# A minibinder for the anthranilate 1,2-dioxygenase small subunit

The surface this binder covers runs from a largely hydrophobic loop, along a strand, to a helix bearing methionine and charged side chains. It belongs to the small subunit of anthranilate 1,2-dioxygenase from Burkholderiaceae, and the 70-residue binder meets it mainly with its second and third helices.

Target sequence: MNVMSRPEAQHVRGKPAVPVETRLAIIDLYNAYAEALDERRYQDWAACFTEKAVYRLTTKENHDRNLPIAIIYCDGKGMIEDRAFTTVETTIAQPRTLRHFITGISVREKTESAYEVRANFLIVQTMLDRMTEIVMSGYYVDRVVESAEQGFLFEQKIAVSDTLLYPTSVVAPV

Starting binder: MLEEAFEELEEILEQARRGGNREAYLEFQDEVNNIHLRAVADEDDPDKLEIISEEWLFFHKELYEVYRSR

Backbone model:
């Protein structure tokens, strides 16, 4: 082996470029996102996005193959809002409790006011007469921006589902 | 992409152009997405995948322009 690079130390993988208070504020954004979805406050959920935000739901297989095709694709906050309200009608017909668990939030600064964020998600549901079940697991590949007036908002959210199947039972935004 | 799928895609786009509210547009978008998701599910040829992806981009852009006009 003629590679001359040193092994990277476990604690030196990239420098931390993002202040603690910024990281906490971004975590607060994810908490507000999940709470709004879980409580069906879809206007609050849409308010987590910029006016021109892109929201995508895709599969891990298609994402890994760099395919642009998505299960859900919303271009702009208006389309995000429209998608959320359509979901509300379906959820009212079959009531359930939804819970987003978002963990492993990793923040890297892309520019002075823009951040690349990775996070894992797990969504469970509990219907009246059934045990709690997993709806979807996967991860987000997000771009978050800071605005002086509105704080941290999603400019892009790509939800990558671990399932290889096309979920016909997704009843709420991921 | 089969020629039959392309005819279905053109019909979806034509229906979208004839009108509807924003909720109907989401249904059209879902139909276009599902057709292409099925097309790539069993396809391994990179050249065919590129063609299917370019076709999806074309119909996505056309539907988006209809949506923006509302």

All structures and binding effects here are computed predictions, not experimental measurements. Each step alters the working design, the best one so far. Residues are the binder's unless marked as the target's.

## The strand and its flanks

Q: What does Asp30Tyr/Ala41Leu do?

A: Predicted binding stays about the same, so neither change is kept. Position 30 trades a salt bridge with target Arg83 for a hydrogen bond to the backbone of target Tyr166 and contact with target Thr168, which may compensate. Loop position 41 remains peripheral.

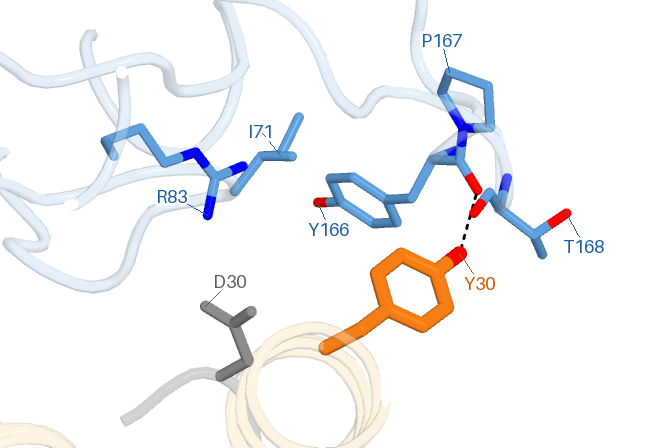
Asp30Tyr, with the old side chain gray and the new one orange, near target Arg83, Tyr166 and Thr168 in blue. Dashes in these pictures mark polar contacts in a single prediction; the text counts only contacts that most of the models share.

Q: How does Gln29His/Ala41Gly fare?

A: It is predicted to weaken binding. Gln29 hydrogen-bonds to target Arg83 and the backbone of target Tyr73, whereas histidine only grazes the surface, and Asp30 loses its salt bridge. These losses may be responsible, though glycine could also loosen the binder's loop.

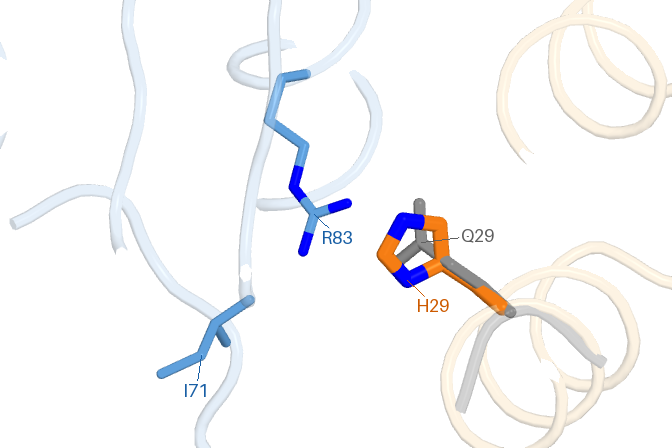
Gln29His near target Ile71 and Arg83, with the old binder overlaid on the new pose.

Q: What follows from Ala41Met/Trp56Ile?

A: Binding is predicted to weaken greatly, and no reliable pose emerges. Trp56 covers target Pro68, Ile69 and Tyr73, a patch isoleucine is probably too small to span, although Met41 may contribute.

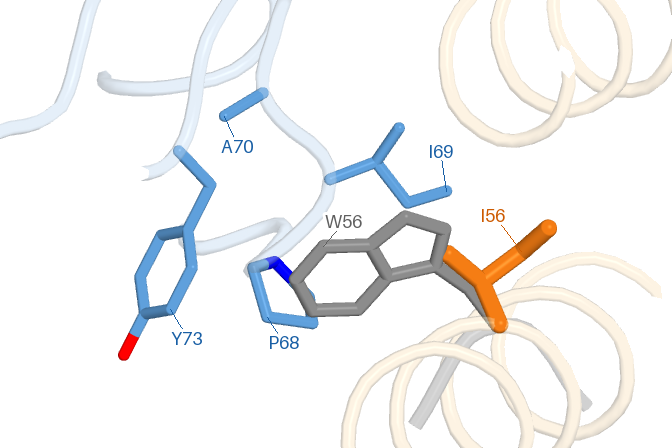
Trp56Ile, overlaid on the earlier pose, with target Pro68, Ile69 and Tyr73.

Q: And Asn33Gln/Tyr64Ile/Tyr67Glu?

A: This is also predicted to weaken binding greatly, leaving the binder's placement uncertain. Asn33 normally bonds to the backbone of target Ala70, and both tyrosines rest against target Met79. Glu67 might repel target Asp82, which Tyr67 hydrogen-bonds, but the three effects cannot be separated.

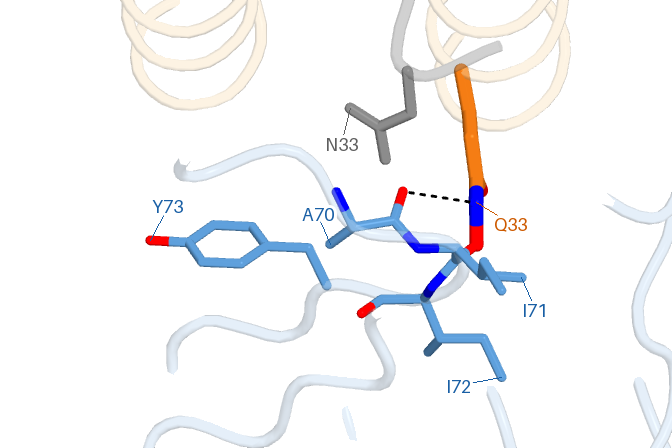
Asn33Gln beside target Ala70 through Tyr73.

## Along the binder's second helix

Q: What is the effect of Leu26Met/Leu37Lys/Ser53Gly?

A: Predicted binding weakens. Lys37 keeps contact with target Tyr166 but leaves target Ile69, Ala70 and Ile71, a nonpolar patch that probably disfavors charge. Gly53 scarcely reaches target Pro68, and position 26 shifts from target Asp82 and Arg83 to target Thr86.

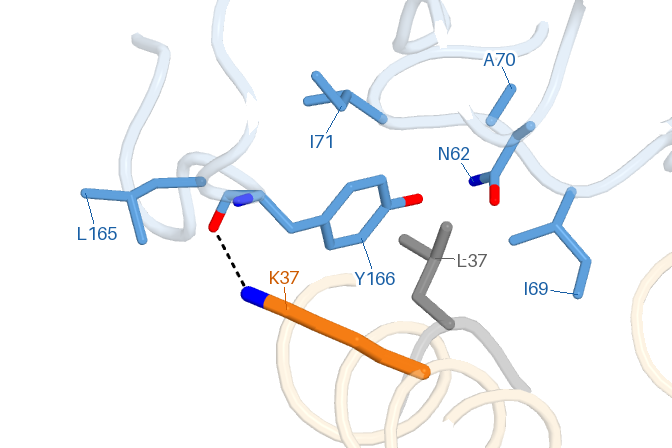
Leu37Lys among target Ile69, Ala70, Ile71 and Tyr166.

Q: How does Arg22Ile/Gln29Val/Val40Ile compare?

A: It is predicted to weaken binding. Ile40 preserves valine's contacts, while position 22 moves from target Asp82 to target Thr86. Val29 cannot make glutamine's hydrogen bonds, a plausible cost, and the Asp30 salt bridge also disappears.

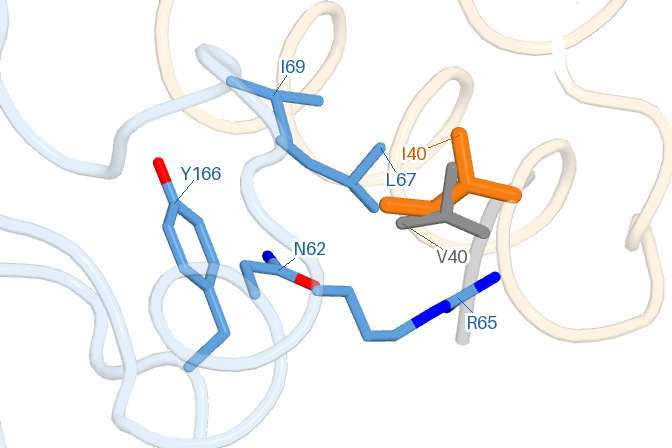
Val40Ile beside target Arg65, Leu67 and Ile69.

Q: What happens with Tyr25Leu/Gln29Glu?

A: Predicted binding is essentially unchanged. Position 25 loses target Met79, while Glu29 gives up the strand hydrogen bond and replaces Asp30 as the salt-bridge partner of target Arg83. Engaging that arginine may distinguish glutamate from histidine and valine.

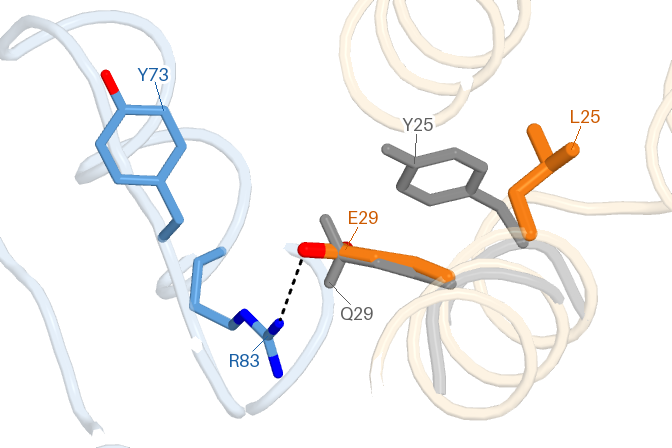
Tyr25Leu/Gln29Glu near target Tyr73 and Arg83, with the old binder overlaid on the new pose.

Q: What about Leu37Met/Arg38Tyr?

A: Predicted binding holds level, so the start remains the working design. Met37 touches target Asn62 and Ile69 in place of leucine's broader patch. Neither residue at position 38 makes lasting contact with the target.

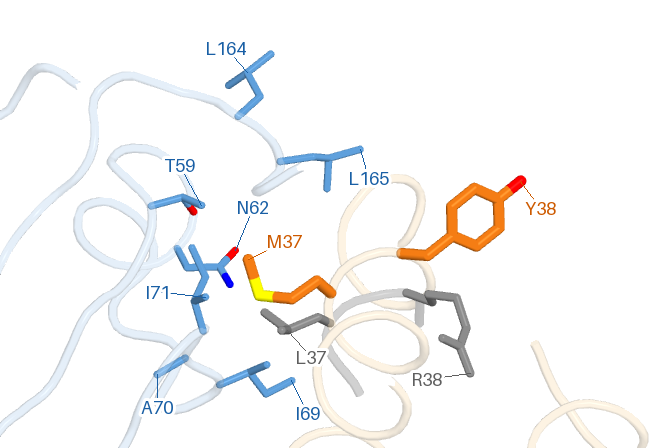
Leu37Met/Arg38Tyr with target Asn62, Ile69, Ala70 and Ile71.

Q: What does Tyr25Trp/Leu26Phe/His36Ala do?

A: It is predicted to strengthen binding, and all three changes are kept. Leu26 lies against target Asp82 and Arg83, whereas Phe26 lies against target Arg83 and Thr86, where its ring may cover the helix better. Trp25 loses target Met79, and the smaller Ala36 still reaches target Ile69. No single change can be credited.

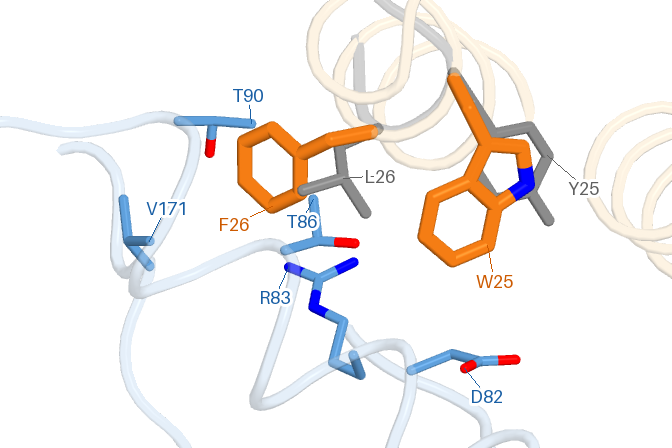
Tyr25Trp/Leu26Phe near target Asp82, Arg83 and Thr86, with the old binder overlaid on the new pose.

## The target's loop and charged neighbors

Q: How does Asp30Tyr/His60Lys fare?

A: Binding is predicted to weaken sharply. His60 touches target Tyr73 and Met79 and bonds to the former's backbone, while lysine merely brushes the tyrosine. Tyr30 swaps the salt bridge for contact with target Thr168. Because Asp30Tyr is tolerated in the first step, suspicion falls on Lys60, though the background differs.

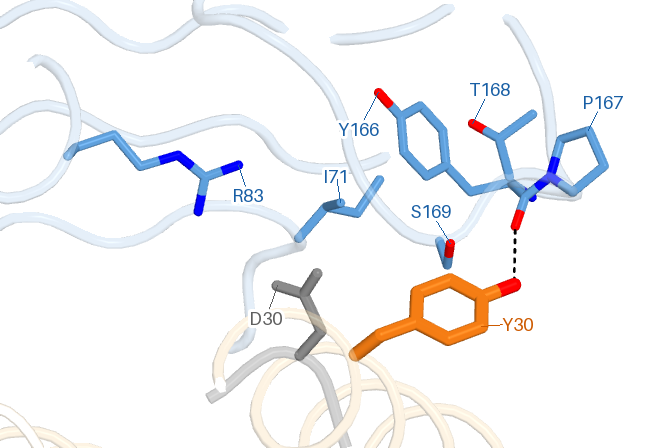
Asp30Tyr with target Arg83, Tyr166 and Thr168.

Q: What comes of Ala36Val/Val40Phe?

A: The pair is predicted to weaken binding greatly. Phe40 reaches target Asn62 but loses the hydrogen bond from its backbone to target Arg65, while Val36 and Leu37 both loosen from target Ile69. The added bulk may push the helix off the target's loop.

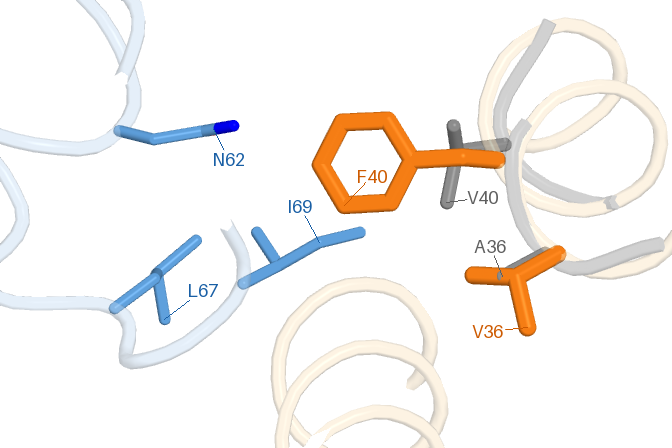
Ala36Val/Val40Phe near target Asn62, Leu67 and Ile69, with the old binder overlaid on the new pose.

Q: And Leu37Asn/Tyr64Lys?

A: Binding is predicted to strengthen, and both changes join the working design. Asn37 replaces nonpolar packing with hydrogen bonds to target Asn62 and the backbone of target Ala70. Position 64 leaves target Met79 and Asp82 for a salt bridge with target Asp75, and Arg22 now pairs with target Asp82. Better polar matching at either site could explain the gain.

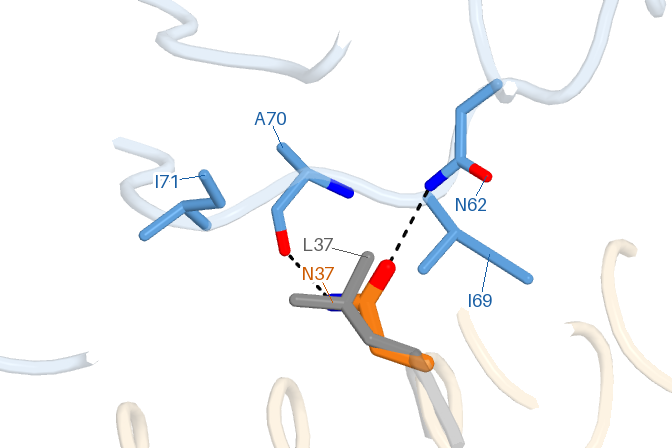
Leu37Asn among target Asn62, Ile69, Ala70 and Ile71.

Q: What is the effect of Asn37Leu/Ser53Gly?

A: It is predicted to weaken binding. Leucine regains target Ile69 and Ile71 but forfeits asparagine's hydrogen bonds. That suggests the bonds matter, although Gly53 also nearly loses target Pro68 and may destabilize its own helix.

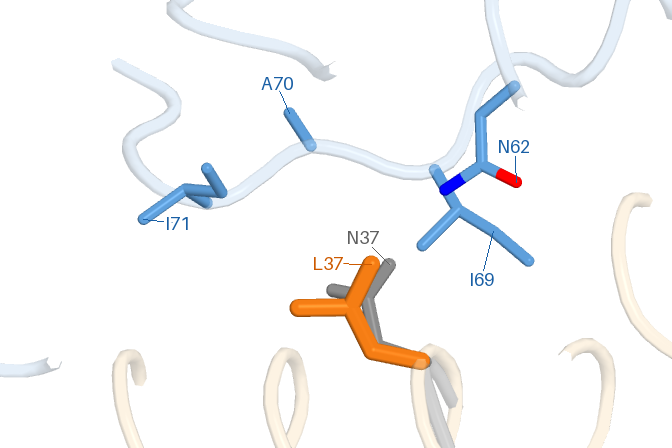
Asn37Leu beside target Asn62, Ile69, Ala70 and Ile71.

## The binder's third helix and the rim

Q: How does Trp56Leu/Tyr67Leu compare?

A: Predicted binding weakens greatly, with no dependable pose. The changes remove one ring from target Pro68, Ile69, Ala70 and Tyr73, and another from target Met79 and Asp82. Leucine probably cannot replace their broad surfaces, and it lacks tyrosine's hydroxyl.

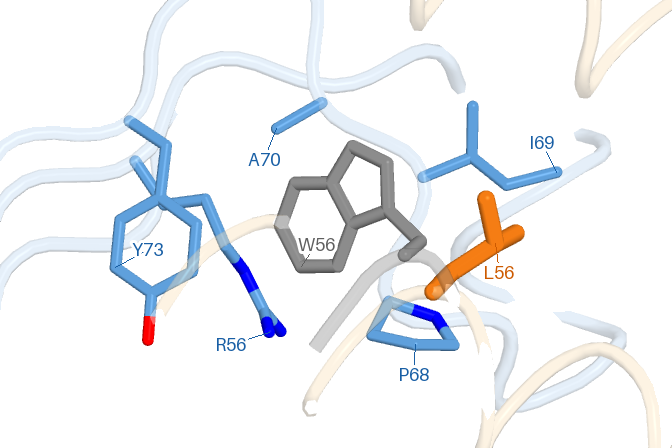
Trp56Leu with target Pro68, Ile69, Ala70 and Tyr73.

Q: What happens with Asp30Ala/Leu49Met?

A: It is predicted to weaken binding severely. Ala30 loses the salt bridge to target Arg83, while Met49 keeps target Leu67 and adds target Arg65. Losing the bridge with no replacement contact nearby may be the cost, but methionine is not ruled out.

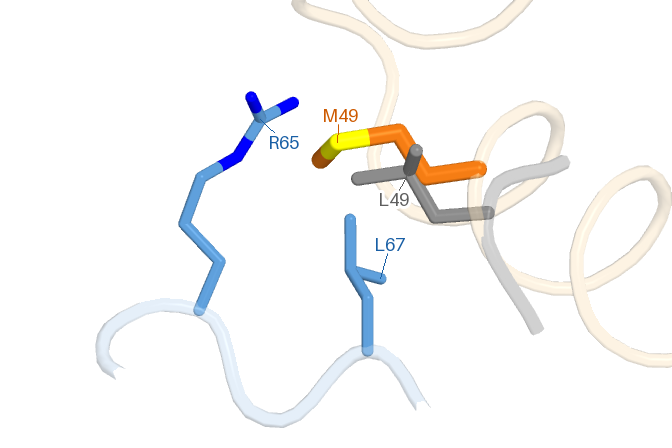
Leu49Met beside target Arg65 and Leu67.

Q: What does Asn21Ser/His60Gln do?

A: The pair is predicted to strengthen binding and is carried forward. Gln60 rests against target Tyr73 as histidine does, and loop position 21 stays off the interface. The contacts do not explain the gain.

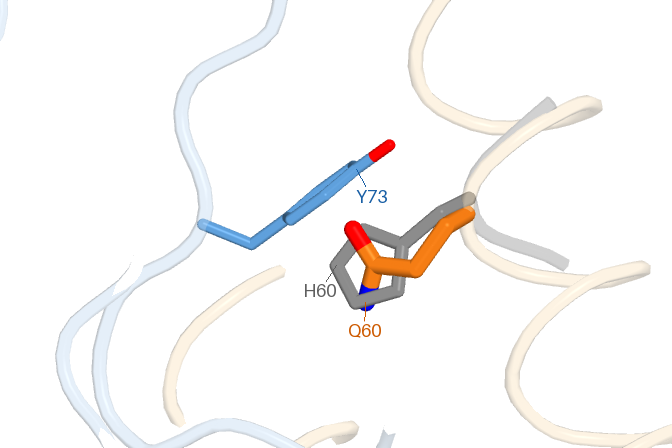
His60Gln beside target Tyr73.

Q: What follows from Glu23Thr/Asn34Ala?

A: Predicted binding is about the same, and neither change is kept. Ala34 settles against target Tyr166, which asparagine only grazes, and bonds to it through its own backbone, without evident benefit. Position 23 makes no stable contact either way.

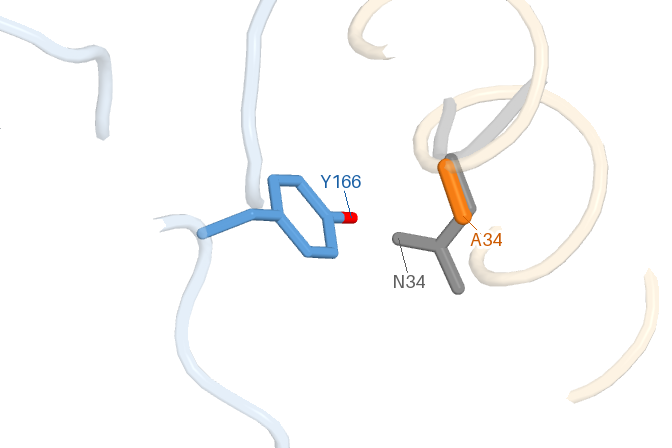
Asn34Ala beside target Tyr166.

## The whole interface

The best design carries Asn21Ser/Tyr25Trp/Leu26Phe/His36Ala/Leu37Asn/His60Gln/Tyr64Lys. It is predicted to bind far more strongly than the start, with a confidently modelled interface.

Final binder: MLEEAFEELEEILEQARRGGSREAWFEFQDEVNNIANRAVADEDDPDKLEIISEEWLFFQKELKEVYRSR

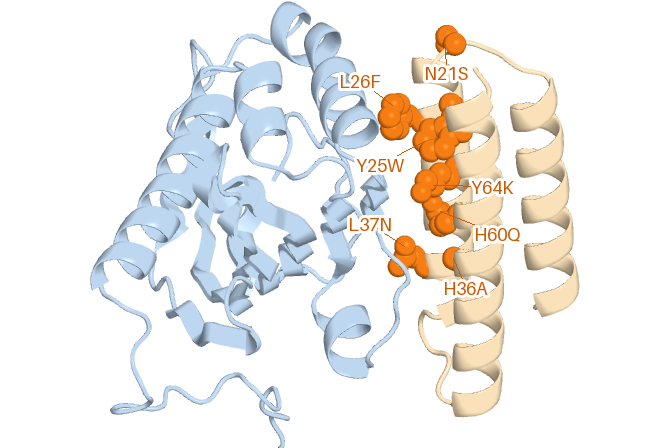
The final complex, with the target pale blue, the binder pale orange and side chains that differ from the start as orange spheres.

The predictions favor aromatic cover across the site: Trp56 over target Pro68, Ile69 and Tyr73, and Trp25, Phe26 and Tyr67 around target Met79. Against the target's hydrophobic loop, they favor compact residues such as Ala36, Val40 and Ser53.

They also favor matched polar partners. Gln29, Asn33 and Asn37 hydrogen-bond to the target's backbone, while Arg22, Asp30 and Lys64 pair with target Asp82, Arg83 and Asp75, respectively. Neutral Gln60 sits against target Tyr73.

The predictions argue against aliphatic replacements for Trp56, removing the Tyr67 ring, enlarging positions 36 and 40 together, lysine at 37 or 60, glycine at 53, and dropping polar contacts at 29 or 30 without a substitute. Since every step combines changes, each of these preferences remains an inference.